The site on this DUF4258 domain-containing protein, from unclassified Candidatus Bathyarchaeota, poses a mixed chemical problem: acidic, basic and hydrophobic side chains lie close together on helices, strands and loops, and one nanobody must accommodate them all. Every structure and outcome here reflects how a predictive model sees the interface, and none comes from an experiment.

Target sequence: MAIQISHPFMSVVLEALRRGIKFTDHAFQVMYSAERMITVDEVVEAVCDGDIIEDYPDDPRGHSCLILGFTRQRRPIHIVCAPKDEFLVIVTAYEPTLNKWAPNFRVRRKT

Starting nanobody: DVQLVESGGGLVQPGGSLRLSCAASESISSFLYMAWYRQGPGEQRELVAVIRRRGRTNYADSVKGRFTISRDNAKNMVYLLMSNLRPEDTAVYYCNRGINGPWGQGTQVTVSS

Here is the predicted structure of the unmutated complex.
């Protein structure tokens, strides 16, 4: 049975994104250093298509979350982001790997 | 520029139902998401429901279980089915395409005993 309802924090993320988007220097560094570069448009696509897979309400940077999303070309992207009043902050964005994540990219592998 | 026209509002009694419609001037299948917002008297516009490109939905806590967002890509329509309406649902309702999307005139929903 397919469940079509998103994590409740997803509304907060999407509303922040509607108002604006900002990337940390770290996020750009990771995105541009990737073997296949990750573009801003791909991050936006992945957030809008994505699911929250980890929630970080106590993050010192403010309430943040990890999103698994897919670009229009079905590229899997992990995004750590924190919604603010007037914009969504992208803390990092990367393509998940199988050495750290189970094949669905939703569950961390054991240490 | 995308134009969005809301309709279907009206006066209903508590416990009643309404279906709001949003007609888009462009194909909605290309939008990353569509959403319904509402603005009550003297209040800020608040997000009510979201439907994303692949059909996943999200709802404000205040409307979960009572409202259903849906879309018809062939007709370029987005809908909000509102059931078990309460006086607190009284507002102007707007649809929006999200990022860089314009606001229309909205449609008034009034729930009064």
């Amino acid at each position: 049975m397919a469940i079509q309802i998103s994590h409740p924090f997803m509304s907060v993320v999407l509303e922040a994104l509607r108002r604006g988007i900002k990337f940390t220097d770290h996020a750009f560094q990771v995105m541009y250093s990737a073997e296949r570069m990750i573009t801003v448009d791909e991050v936006v696509e992945a957030v809008c298509d994505g699911d929250i897979i980890e929630d970080y309400p106590d993050d010192p940077r403010g309430h943040s979350c990890l999103i698994l999303g897919f670009t229009r070309q079905r590229r899997p992207i992990h995004i750590v982001c924190a919604p603010k009043d007037e914009f969504l902050v992208i803390v990092t964005a990367y393509e998940p790997t199988l050495n750290k994540w189970a094949p669905n990219f939703r569950v961390r592998r054991k240490t | 520029d995308v134009q969005l026209v809301e309709s279907g509002g009206g006066l209903v009694q508590p416990g009643g139902s309404l279906r709001l419609s949003c007609a888009a001037s462009e194909s909605i299948s290309s939008f990353l998401y569509m959403a319904w917002y509402r603005q009550g008297p003297g209040e800020q516009r608040e997000l009510v429901a979201v439907i994303r490109r692949r059909g996943r939905t999200n709802y404000a806590d205040s409307v979960k279980g009572r409202f259903t967002i849906s879309r018809d890509n062939a007709k370029n329509m987005v809908y909000l089915l509102m059931s078990n309406l309460r006086p607190e649902d009284t507002a102007v309702y707007y649809c929006n395409r999200g990022i860089n999307g314009p606001w229309g005139q909205g449609t008034q929903v009034t729930v009064s005993s």

Numbering is sequential along each chain, not by an antibody scheme. Substitutions are always in the binder, and each variant is made from and compared with the reference, the best design so far.

The first variant combines R53H and N58L in CDR2. R53 sits near the like-charged target R72, while N58 packs on target S6 and S11 and hydrogen-bonds to S11 and the H7 backbone. The variant ranks far lower, with no reliable pose. Leucine cannot make the amide's hydrogen bonds, although R53H may also contribute.

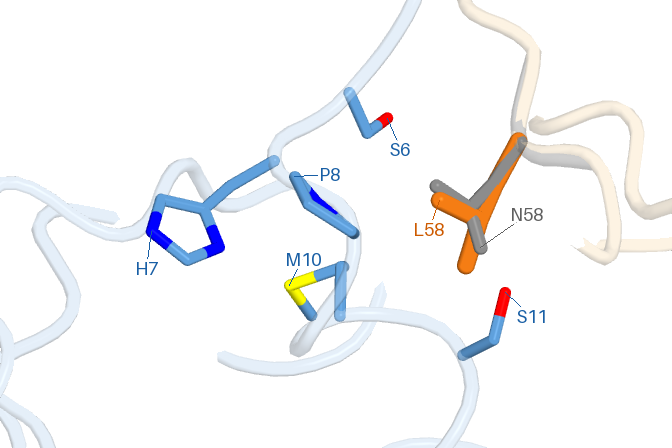
N58L overlaid on the reference pose near target S6, H7 and S11, with the old side chain gray, the new one orange and target residues blue. Each close-up shows one of several predicted models, with close polar atoms joined by dashes; some don't hold up in repeat predictions, and the text doesn't count them.

R54Q and G55R shift a positive charge along CDR2. R54 packs against target D49 and forms a salt bridge with it, and G55 grazes target Q4. Predicted binding is much weaker, and the placement is uncertain. Crowding by arginine at a former glycine is one possible cause, but the two effects cannot be separated.

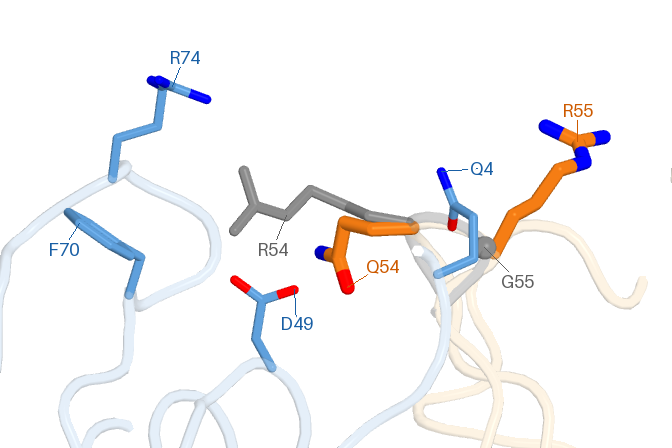
R54Q and G55R overlaid on the reference pose near target Q4 and D49.

Y33L in CDR1 is paired with N58I. Y33 rests on target C48 and hydrogen-bonds to the target L14 backbone, while N58 bonds to target H7 and S11. This variant ranks far lower and has no dependable pose. Both new side chains lack hydrogen-bonding groups, which may explain the decline.

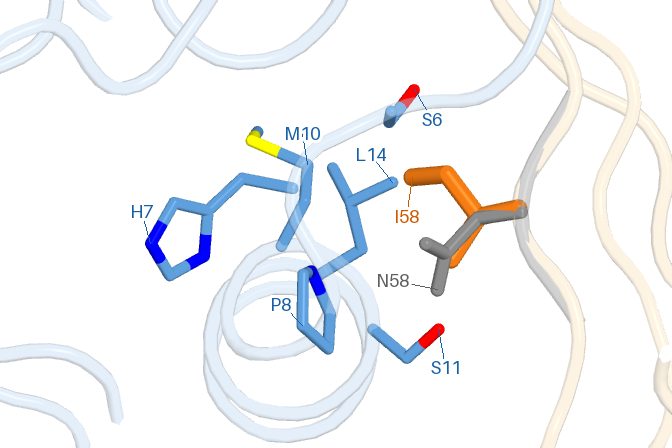
N58I overlaid on the reference pose near target S6, H7 and S11.

T57I and Y59A alter the end of CDR2. T57 pairs backbone to backbone with target Q4 and S6, and Y59 only brushes target S11. The modelled interaction gets stronger, and this variant becomes the reference. I57 keeps the pairing and adds packing on target I3 and I5, while A59 makes no steady contact. Binder G55 gains a backbone bond to target Q4, though Y33 loses its hydrogen bond and R54 its packing. Covering the two target isoleucines plausibly helps, but T57I is not tested alone.

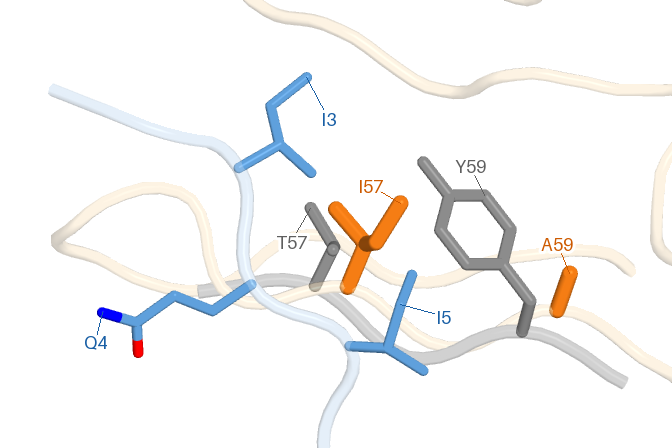
T57I and Y59A with target I3, Q4 and I5.

L32Q and R56Q introduce two amides. L32 lies against target E45 and C48, and R56 forms salt bridges with target D49 and D51, bonds to the D49 and G50 backbone and packs on Q4. The variant is predicted to bind far more weakly, and no convincing complex emerges. Losing either the nonpolar contact or the charge pairing could be responsible.

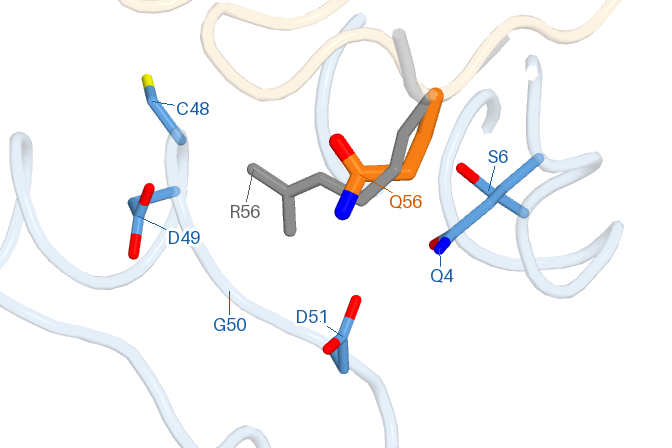
R56Q overlaid on the reference pose near target D49, G50 and D51.

I57M changes only the side chain that covers target I3 and I5. It ranks far lower, without a trustworthy pose. Hydrophobicity alone appears insufficient, perhaps because the long, flexible methionine fits this patch less well than a compact, branched group.

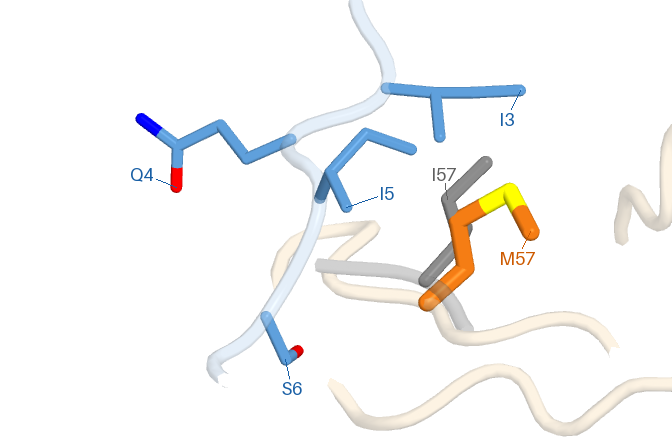
I57M with target I3, Q4, I5 and S6.

S30G accompanies R52L. The S30 backbone bonds to target R72, while R52 forms a salt bridge with target D51, bonds to S6 and the C48 and G50 backbone, and packs on M10 and L14. The pair is predicted to weaken binding greatly and leaves the pose unresolved. Leucine cannot reproduce arginine's polar network, and glycine may also loosen CDR1.

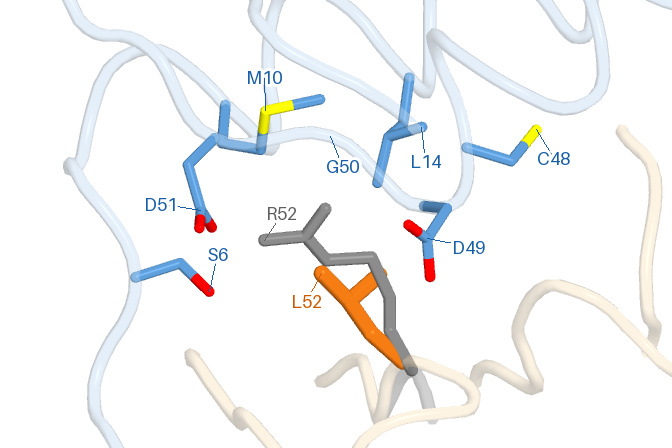
R52L overlaid on the reference pose near target S6, C48, G50 and D51.

R53N removes the positive charge that lies close to target R72. The modelled interaction gets much weaker, with no settled placement. The contacts do not explain this, since relieving repulsion would be expected to help.

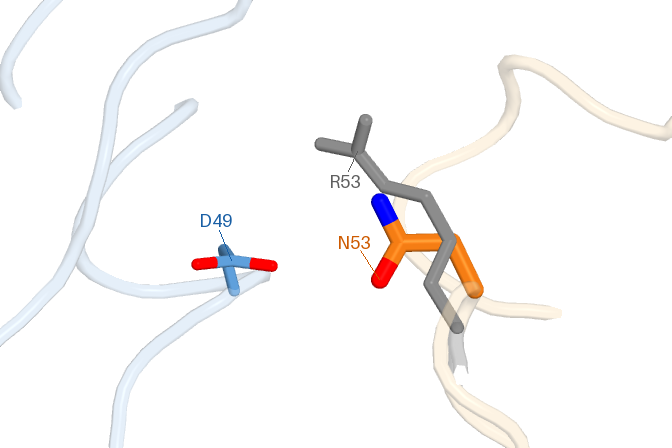
R53N overlaid on the reference pose near target D49.

R54T and R56K replace two arginines, both paired with target D49 and the latter also with D51. The ranking is essentially unchanged, and the reference stays. T54 packs on target D49, and K56 keeps only the salt bridge to target D51. Binder Y33 regains its hydrogen bond, while G55 loses its own. The salt bridges to D49 thus seem dispensable in this combination.

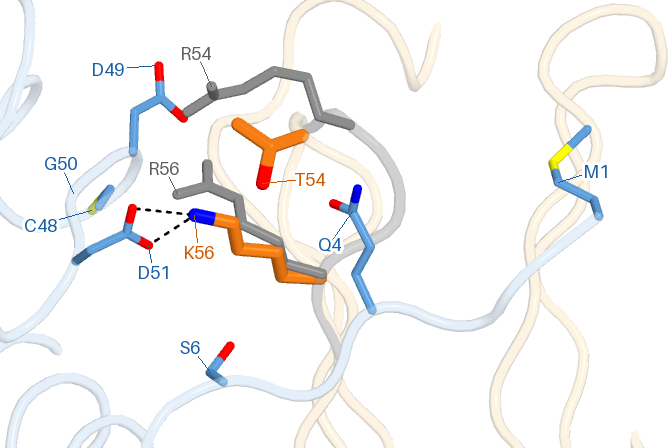
R54T and R56K with target Q4, D49 and D51.

R52E and I57P act on the residue paired with target D51 and on the one aligned with the target backbone at Q4 and S6. Predicted binding weakens sharply, and no reliable pose is found. Either could suffice: glutamate would face another acid, and proline lacks the backbone NH used in strand pairing.

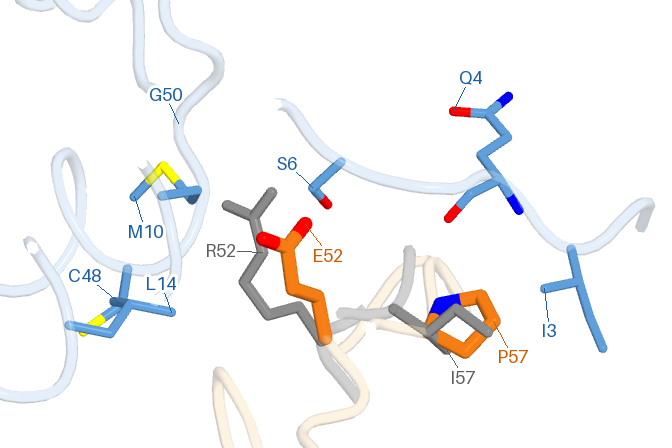
R52E and I57P overlaid on the reference pose near target Q4, S6, C48 and G50.

S30Y enlarges the residue whose backbone bonds to target R72, and V50S changes one that lightly touches target L14. The variant ranks far lower, and its placement is in doubt. These sparse contacts offer no clear explanation.

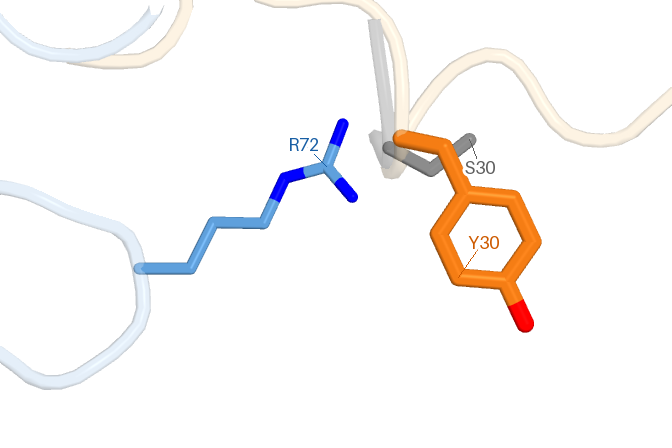
S30Y with target R72.

Y33F is combined with N96E in CDR3. Y33 now packs on target L14 and C48, and N96 makes only marginal contact with target R18. The modelled interaction gets much weaker. Yet F33 retains the packing, and E96 packs on target R18 and forms a salt bridge with it. Binder L47 and R54 gain packing, while G55 loses its backbone bond. The contacts do not account for so large a drop, although partly burying the new charge could be costly.

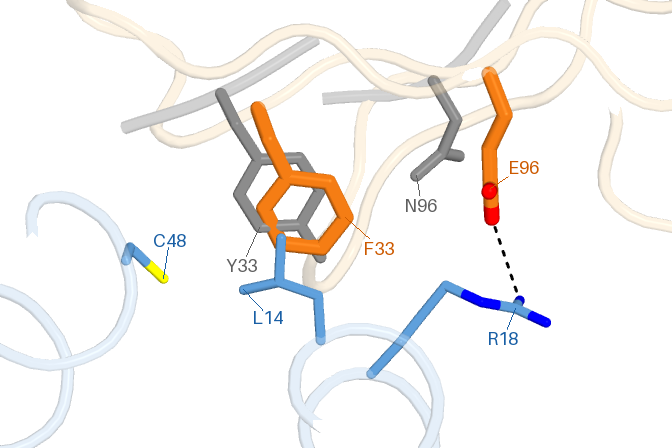
Y33F and N96E with target L14, R18 and C48.

G55S and A59Y change a glycine that is backbone-bonded to target Q4 and an alanine with no steady contact. The variant is predicted to bind more tightly, and both substitutions are carried forward. S55 keeps the backbone bond and the restored Y59 packs on target I5, although binder N58 loses contact with target S6. Fuller coverage of I5 or a stiffer loop could each explain the gain.

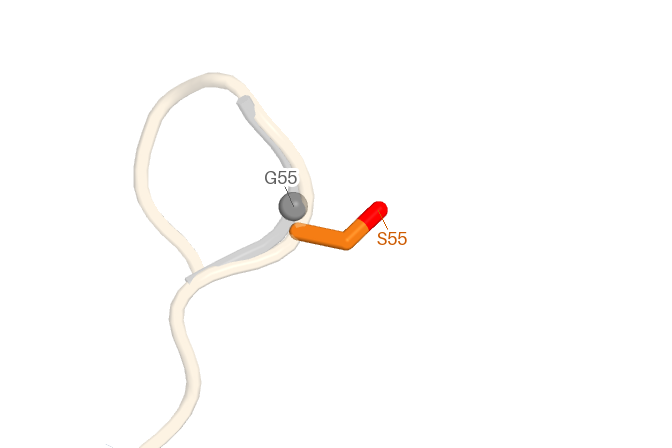
G55S, with no target residue close enough to be drawn.

Y33L and N58I return on this new reference, where Y33 packs on target L14 and C48, and N58 bonds to the target H7 backbone and rests on S11. The pair again ranks far lower, with no dependable pose. The ring, the amide or both probably still matter.

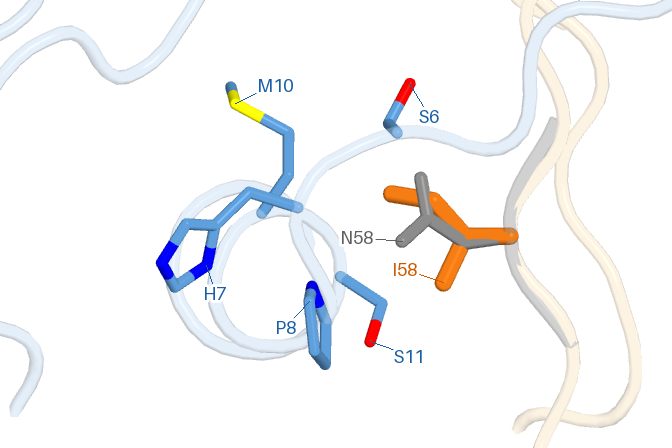
N58I overlaid on the reference pose near target S6, H7 and S11.

R56T is paired with G98D in CDR3. R56 bridges target D49 and D51, and G98 just reaches target R18. Together they are predicted to weaken binding greatly. T56 only skims target Q4, S6 and D51, while the D98 backbone bonds to target R18. Among other shifts, binder R52 loses its bond to target C48. Since lysine is tolerated at 56, losing the positive charge is a plausible cause, though G98D may share responsibility.

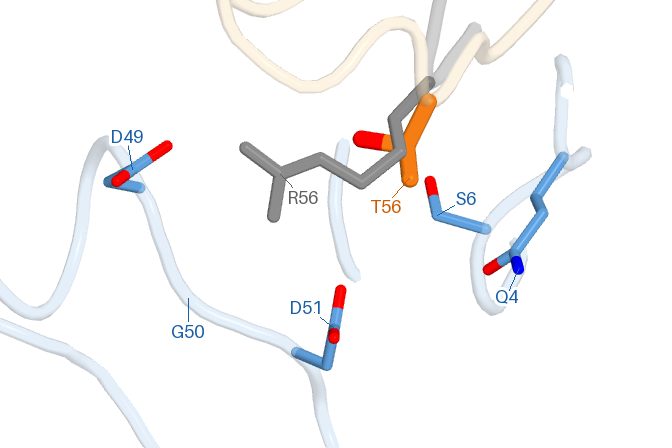
R56T with target Q4, S6, D49 and D51.

G98W alone places a large ring at the glycine bordering target R18. The variant ranks far lower, even though W98 packs on target L17 and R18 and binder N58 regains a bond to target S6. The contacts do not explain the loss; CDR3 may need glycine's small size or backbone freedom here.

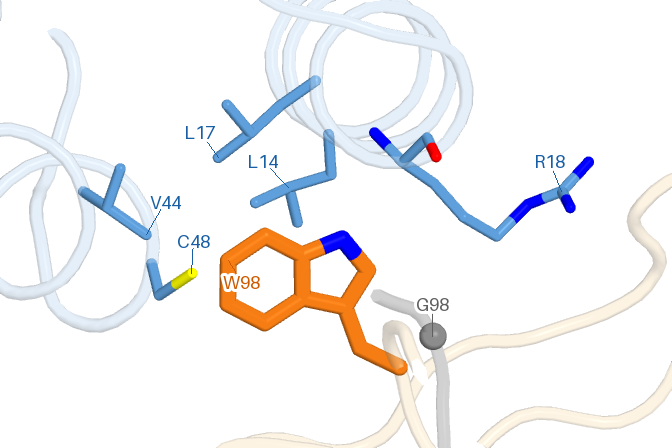
G98W with target L14, L17 and R18.

I57L moves the branch point of the side chain lying on target I3 and I5. The modelled interaction gets stronger, and L57 enters the reference. It makes the same packing and backbone contacts as isoleucine, so the advantage presumably lies in a subtly better fit.

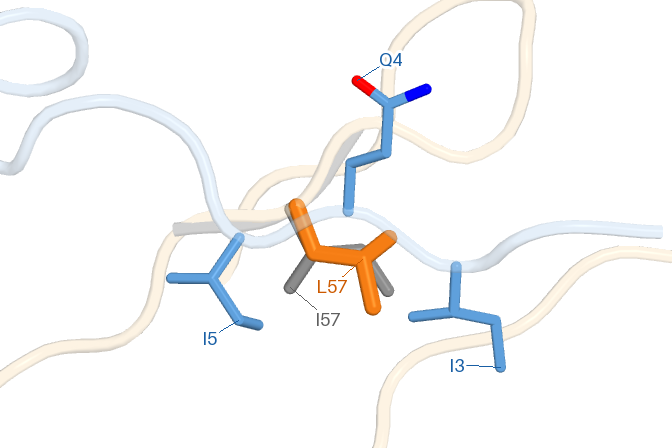
I57L with target I3, Q4 and I5.

Y33W and L57I change the ring on target L14 and C48 and the side chain on target I3 and I5. The variant is predicted to bind more weakly, and the reference stays. Both positions keep their contacts, and binder N58 gains a bond to the target S6 backbone, but S30 loses target R72 and L32 loses target E45. Reversing I57L probably explains at least part of the decline, and the larger ring may displace CDR1.

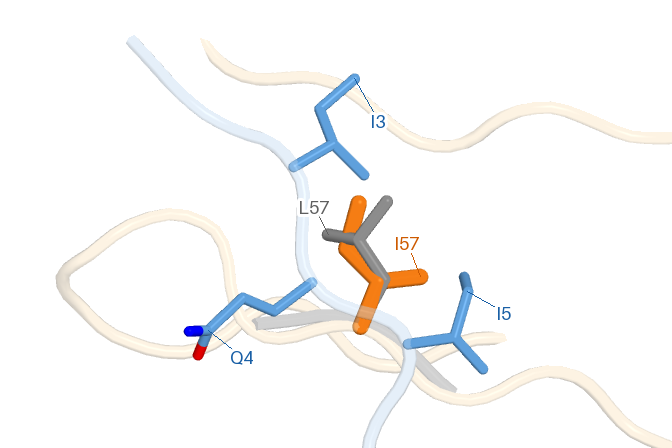
L57I with target I3, Q4 and I5.

The best design overall is the variant produced by I57L. It differs from the start only by G55S and T57L, ranks far higher and has a confidently predicted interface.

Final nanobody: DVQLVESGGGLVQPGGSLRLSCAASESISSFLYMAWYRQGPGEQRELVAVIRRRSRLNYADSVKGRFTISRDNAKNMVYLLMSNLRPEDTAVYYCNRGINGPWGQGTQVTVSS

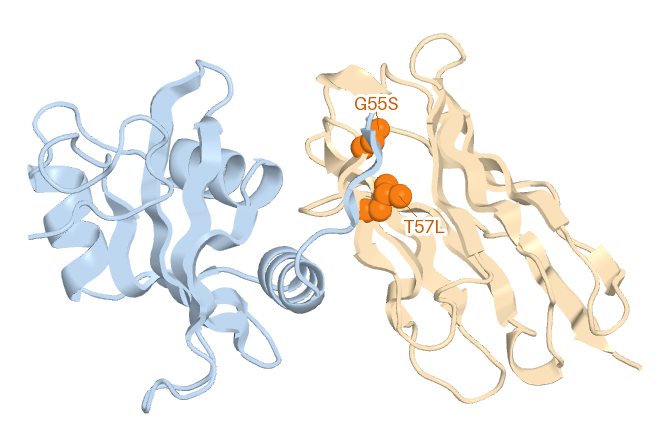
The final complex, with the target pale blue, the binder pale orange and side chains that differ from the start as orange spheres.

The predictions favor a binder whose CDR2 pairs with the target backbone at Q4 and S6 and covers target I3 and I5. Leucine is the best residue tried at binder position 57, flanked by S55 and Y59. The acidic patch appears to want arginine at binder position 52 and a positive side chain at 56, both reaching target D51, whereas the charge at 54 seems optional. Binder N58 is best kept polar beside target H7 and S11, and L32 and Y33 supply packing around target C48, though these preferences rest on paired substitutions. Binder Y37, L47 and I99 complete the interface on target E15, R18, S11 and L17 but remain untested.

Single substitutions argue against methionine at binder position 57, asparagine at 53 and tryptophan at 98. Paired ones also caution against proline at 57, an acid at 52 and new CDR3 acids near target R18, where added contacts do not bring stronger predicted binding.